Side-chain choices for a minibinder against a Lachnospiraceae metal-binding protein

The target is a metal-binding protein from Lachnospiraceae, or possibly one domain of it: MQEEKILEAAENLGFTNYKIIDTQAIEYDGSFRGFCEMNYCGNYEKNYSCPPACGTFEELKEKADKFKKALVLQTITMVHDINDDSETRLIKKHHNQLTRALISELEEEIQEYLPAMAGPCQLCTPCAIREGKECVFPNKKASCLSAFCIQVNKLAEYCGFPYYCDGKVAFFSLLFFDRK

The starting minibinder has 93 residues: MSEETRQRIKKAIRENADAIRENVANSLGMHPDGMMNSIMSILSQVGHKHGMTLAEIKDFFRIMMAFVLAAKARGGIPEEDIIEELLEFADEN

The site combines a hydrophobic patch (target F32, F35, M38 and Y40) with a polar stretch (target Q151, N153 and K154). The binder's second and third helices cover these, while its loop residue M30 lies against target Y163 and Y164. All structures and binding effects here come from computer modelling, not measurement. Each variant is compared with its parent, the best design so far.

Binder F61, on the third helix, rests against target F35, M38 and Y40, while binder R62 only grazes the last two. What do F61D and R62A do together? Computed binding drops steeply, and the parent stays. D61 keeps the same neighbours and hydrogen-bonds to target Y40, and A62 remains peripheral. Burying a charge in a hydrophobic patch is the likely cost, though neither mutation is tested alone.

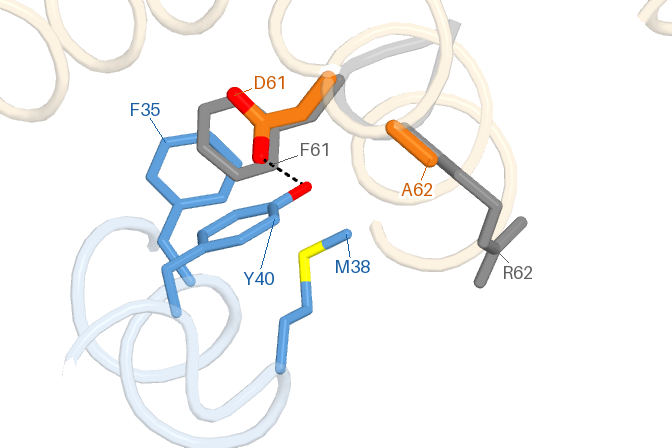
F61D and R62A beside target F35, M38 and Y40, with old side chains gray, new ones orange and target residues blue. Only one of the repeated predictions is pictured each time, with dashes for its possible hydrogen bonds; a bond that most other predictions lack is treated as absent in the text.

Binder Q45, on the second helix, just reaches target Q151 and K154. How does Q45D fare? It comes out ahead in the prediction and becomes the parent. D45 forms a hydrogen bond with target Q151 and a salt bridge with K154, while binder N37 gains a hydrogen bond to target S146. The new pairing probably outweighs repulsion from nearby target D29.

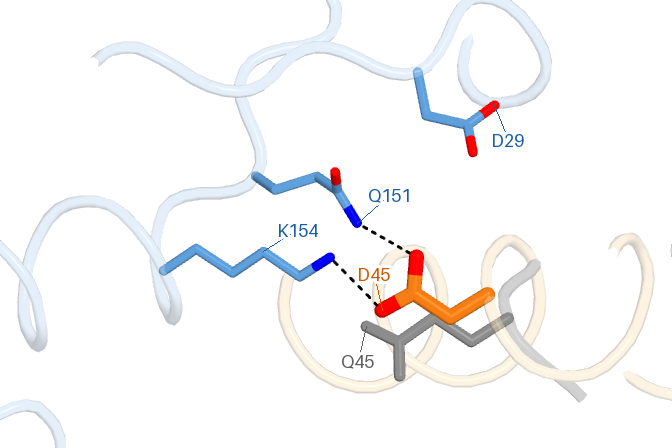
Q45D with target D29, Q151 and K154.

In this parent, binder R62 leans on target M38, and binder M65 on target Y40. What follows from R62H with M65Q? The modelled interaction gets weaker, so both are dropped. Each new side chain only brushes its partner, which suggests that the pair leaves the hydrophobic patch less well covered.

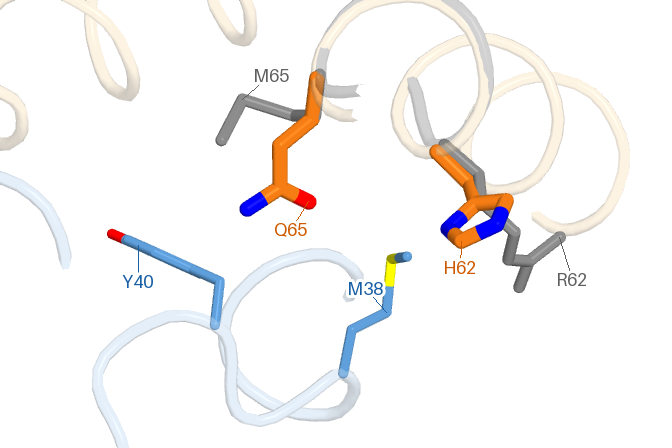
R62H and M65Q with target M38 and Y40.

On the second helix, binder M36 contacts target Y40 and binder S44 sits against target D29. Are M36F and S44R expected to help or hurt? They are expected to hurt badly and are not kept. R44 makes a salt bridge with target D29, but F36 hardly meets target Y40, the binder shifts, and its S38 loses hold of target Y163. One or both larger side chains may not fit the original placement.

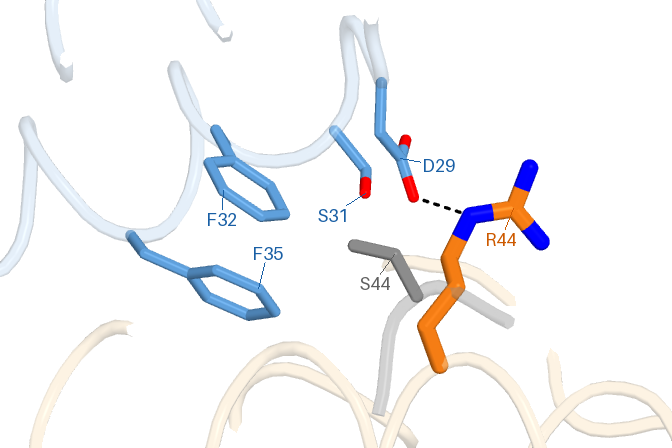
S44R with target D29, S31, F32 and F35.

Binder N37 hydrogen-bonds to target S146 and the backbone of I150 and V152. Binder K58 lies along target G34 and M38 and forms a salt bridge with E37. What happens with N37F and K58Y? Computed binding goes down, leaving the parent in place. F37 trades its hydrogen bonds for packing against target F32, L145, S146 and V152. Y58 loses the salt bridge but hydrogen-bonds to the backbone of target S31. Binder S38 again parts from target Y163, so the added bulk may disturb the fit.

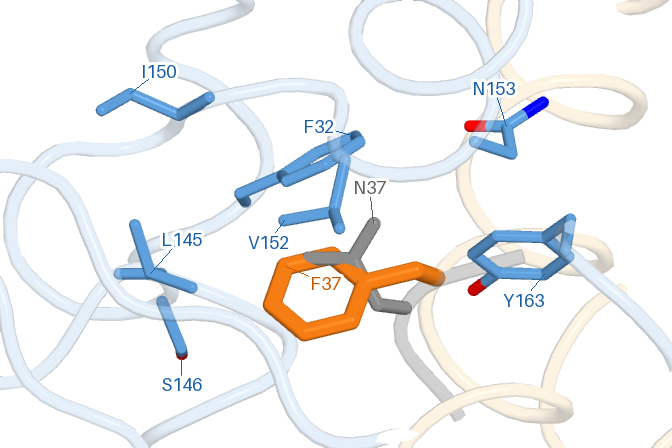
N37F among target F32, L145, S146, I150 and V152.

Binder G34 makes a backbone hydrogen bond to target Y163, and binder H48 hydrogen-bonds to target D29 and S31. Where do G34A and H48K leave the design? The prediction is about level, and the parent is retained. A34 keeps the backbone bond and adds packing against target Y163, while K48 forms a salt bridge with target D29. Contacts lost at binder N37 and S38 may offset these gains.

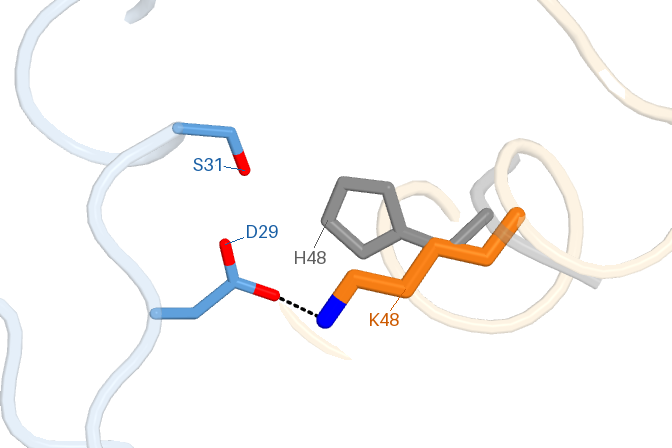
H48K with target D29 and S31.

Binder M40 presses against target F32 and F35, whereas binder L43 has no consistent partner. What comes of shrinking both, through M40A and L43V? The modelled interaction gets stronger, and both mutations are carried forward. A40 still contacts both rings, V43 lightly meets target F35, and binder L69 now reaches target Y40. Smaller side chains may let the helix settle more comfortably on the patch, but their contributions cannot be separated.

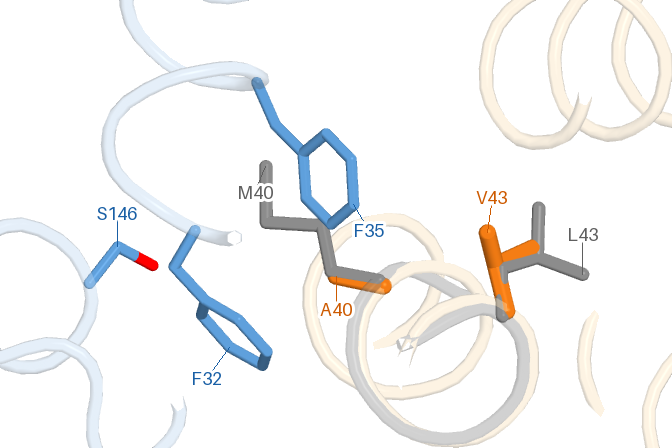
M40A and L43V with target F32, F35 and S146.

Binder N26, on the first helix, touches target Y164, and binder M30 touches both Y163 and Y164. How do N26F and M30F compare with the parent? They come out behind in the prediction and are discarded. F30 keeps both tyrosine contacts, while F26 only skims target Y164. Rigid rings may adapt less well to this surface, although the contacts explain little here.

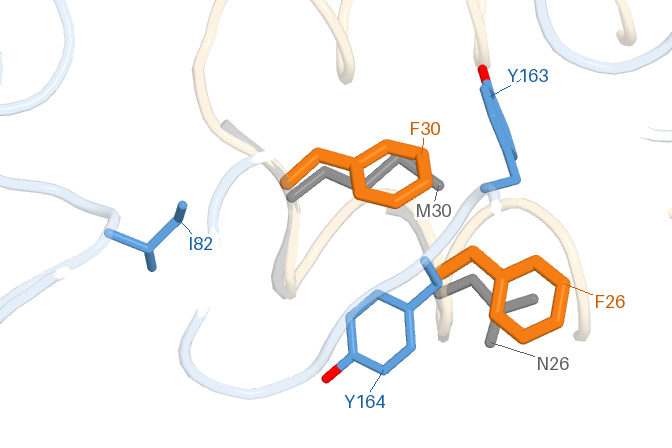
N26F and M30F with target I82, Y163 and Y164.

Binder S44 still sits against target D29, and binder R62 now has just a glancing contact with target Y40. What is the effect of S44D with R62Y? Computed binding falls sharply, and the parent stands. The binder docks differently, with neither new residue in steady contact with the target. Repulsion is a plausible cause, since the original placement would put D44 near both target D29 and binder D45, but R62Y may contribute too.

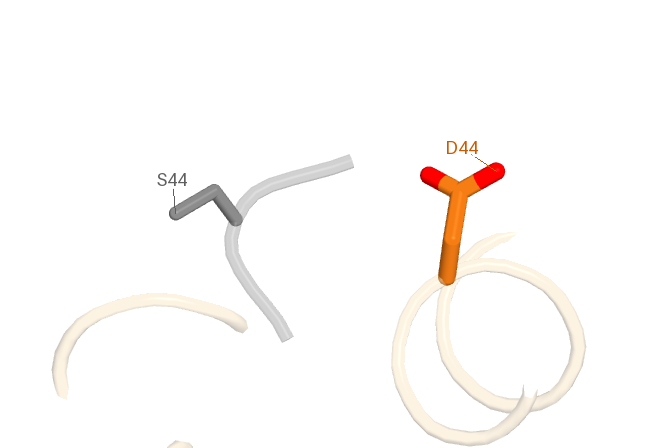
S44D, with the old binder laid onto the new pose and no target residue close enough to draw.

Binder K58 runs along target G34 and M38, with its charged tip at E37. What does K58M do alone? It is expected to hurt, so lysine stays. M58 preserves the packing and adds target F35, but cannot form the salt bridge. Extra hydrophobic contact apparently is not enough here, although the contacts do not establish that the lost bridge causes the decline.

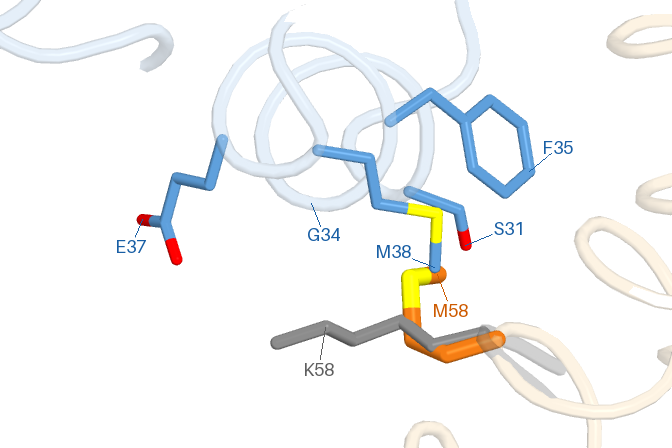
K58M with target G34, F35, E37 and M38.

Binder I57 touches target F35, and binder F61 spans target F35, M38 and Y40. Which way do I57L and F61Y move things? Computed binding goes up, making this variant the parent. Both positions keep their partners. Elsewhere, binder M36 gains target C41, binder V43 settles against target F35, and binder N37 regains its bond to target S146, while binder G34 loses its bond to target Y163. A subtle improvement in shape seems likely, from either mutation or both.

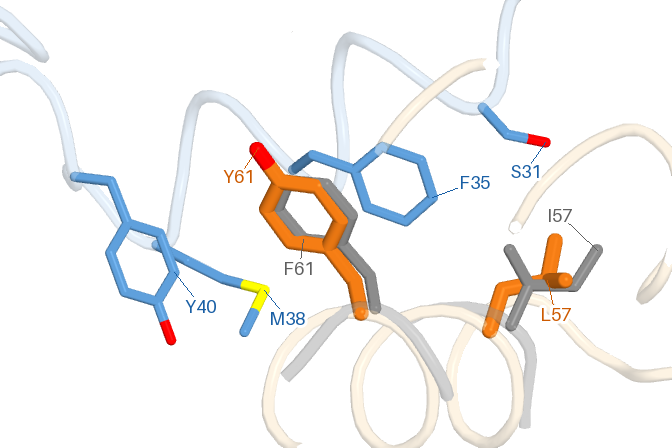
I57L and F61Y with target S31, F35, M38 and Y40.

Binder L57 and K58 now both contact target F35, and the lysine retains target G34, M38 and its salt bridge to E37. What results from L57M with K58E? The modelled interaction is essentially unchanged, and neither is adopted. Both positions keep their packing, though the salt bridge disappears. That bridge therefore seems dispensable in this setting, unless M57 compensates. The contacts do not explain why this pair is tolerated when K58M is not.

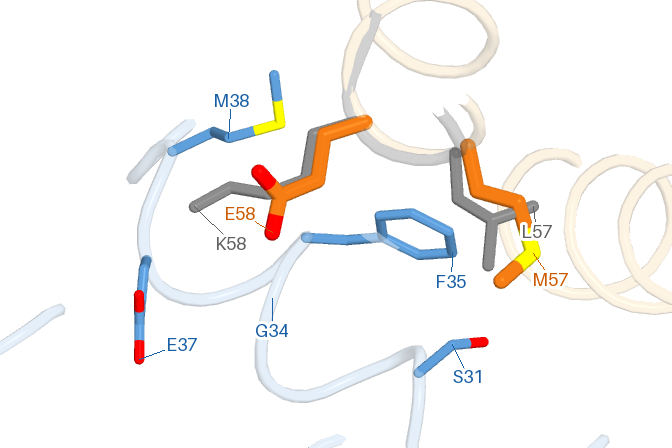
L57M and K58E with target G34, F35, E37 and M38.

Binder A40 faces the rings of target F32 and F35. How does A40E perform? The modelled interaction weakens, and alanine is kept. E40 meets the same rings, but binder N37 loses its bond to target S146 and binder K58 loses contact with target F35. A carboxylate probably pays to shed water here without finding a charged partner.

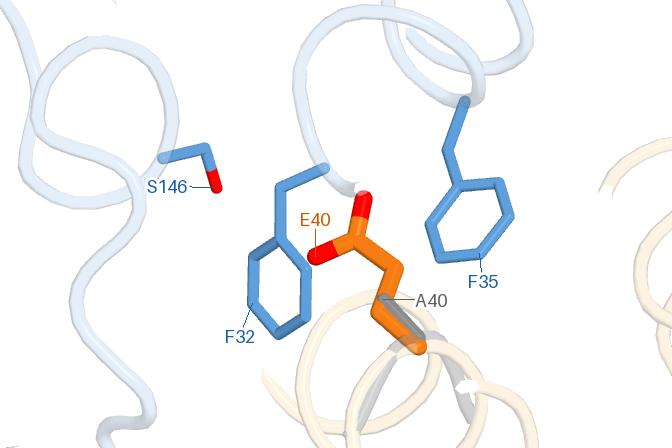
A40E with target F32, F35 and S146.

Binder N26 now only grazes target Y164, while binder N37 hydrogen-bonds to target S146, I150 and V152. What do N26H and N37Q change? Computed binding holds roughly steady, and the parent remains. H26 rests against target Y164, and Q37 keeps contact with target V152 but loses the hydrogen bonds. Either those bonds matter less than they appear to, or gains elsewhere balance them.

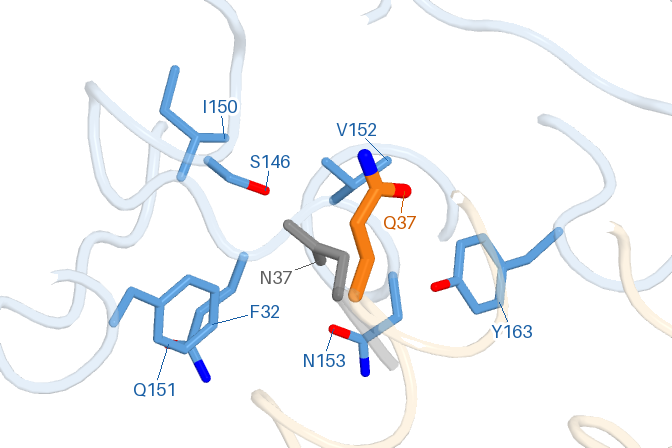
N37Q among target S146, I150, Q151 and V152.

Binder S38 meets target Y163 through packing and a backbone hydrogen bond, and binder Y61 covers target F35, M38 and Y40. What about S38W with Y61F? The variant roughly ties with the parent in the prediction and is not carried forward. W38 lies against target N153 and Y163, F61 keeps the same partners, and binder L69 loses target Y40. There seems to be room for tryptophan, though opposing effects of the two mutations could cancel.

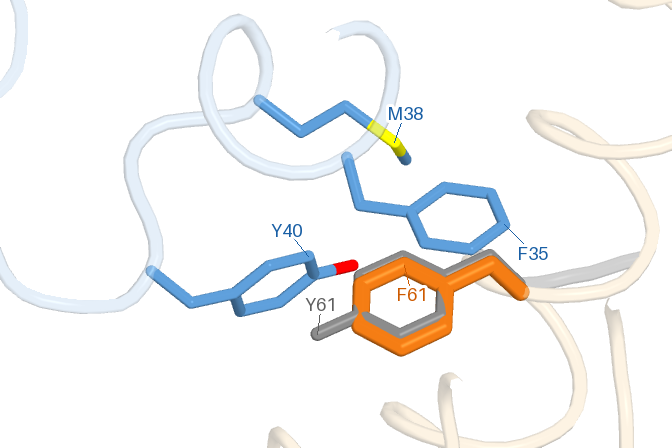
Y61F with target F35, M38 and Y40.

The best design overall carries M40A, L43V, Q45D, I57L and F61Y, and comes out far ahead of the start in the prediction, with a confidently modelled interface: MSEETRQRIKKAIRENADAIRENVANSLGMHPDGMMNSIASIVSDVGHKHGMTLAELKDFYRIMMAFVLAAKARGGIPEEDIIEELLEFADEN

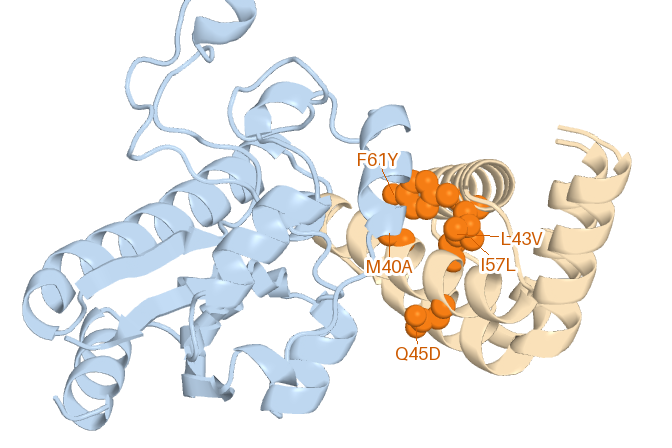
The final complex, with the target pale blue, the binder pale orange and side chains that differ from the start shown as orange spheres.

Against this target, the predictions favor close, largely nonpolar coverage of target F32, F35, M38 and Y40. On the binder, that means an aromatic ring at 61, best seen as tyrosine paired with L57, along with the small A40 and V43 and the methionines at 36 and 65. At the polar edge, they favor aspartate at binder 45, facing target Q151 and K154, and a small neutral serine at binder 44. Binder M30, N37 and K58 are worth keeping, although the last two tolerate some paired substitutions. Binder H31, D33, S41 and K72 also make polar contacts, but are never varied.

The predictions disfavor acidic residues at binder 40 and 61, and methionine at 58. Variants with a charge at 44, or phenylalanine at 26, 30, 36 or 37, also lose computed binding, though those warnings, like the one at 61, rest on paired mutations.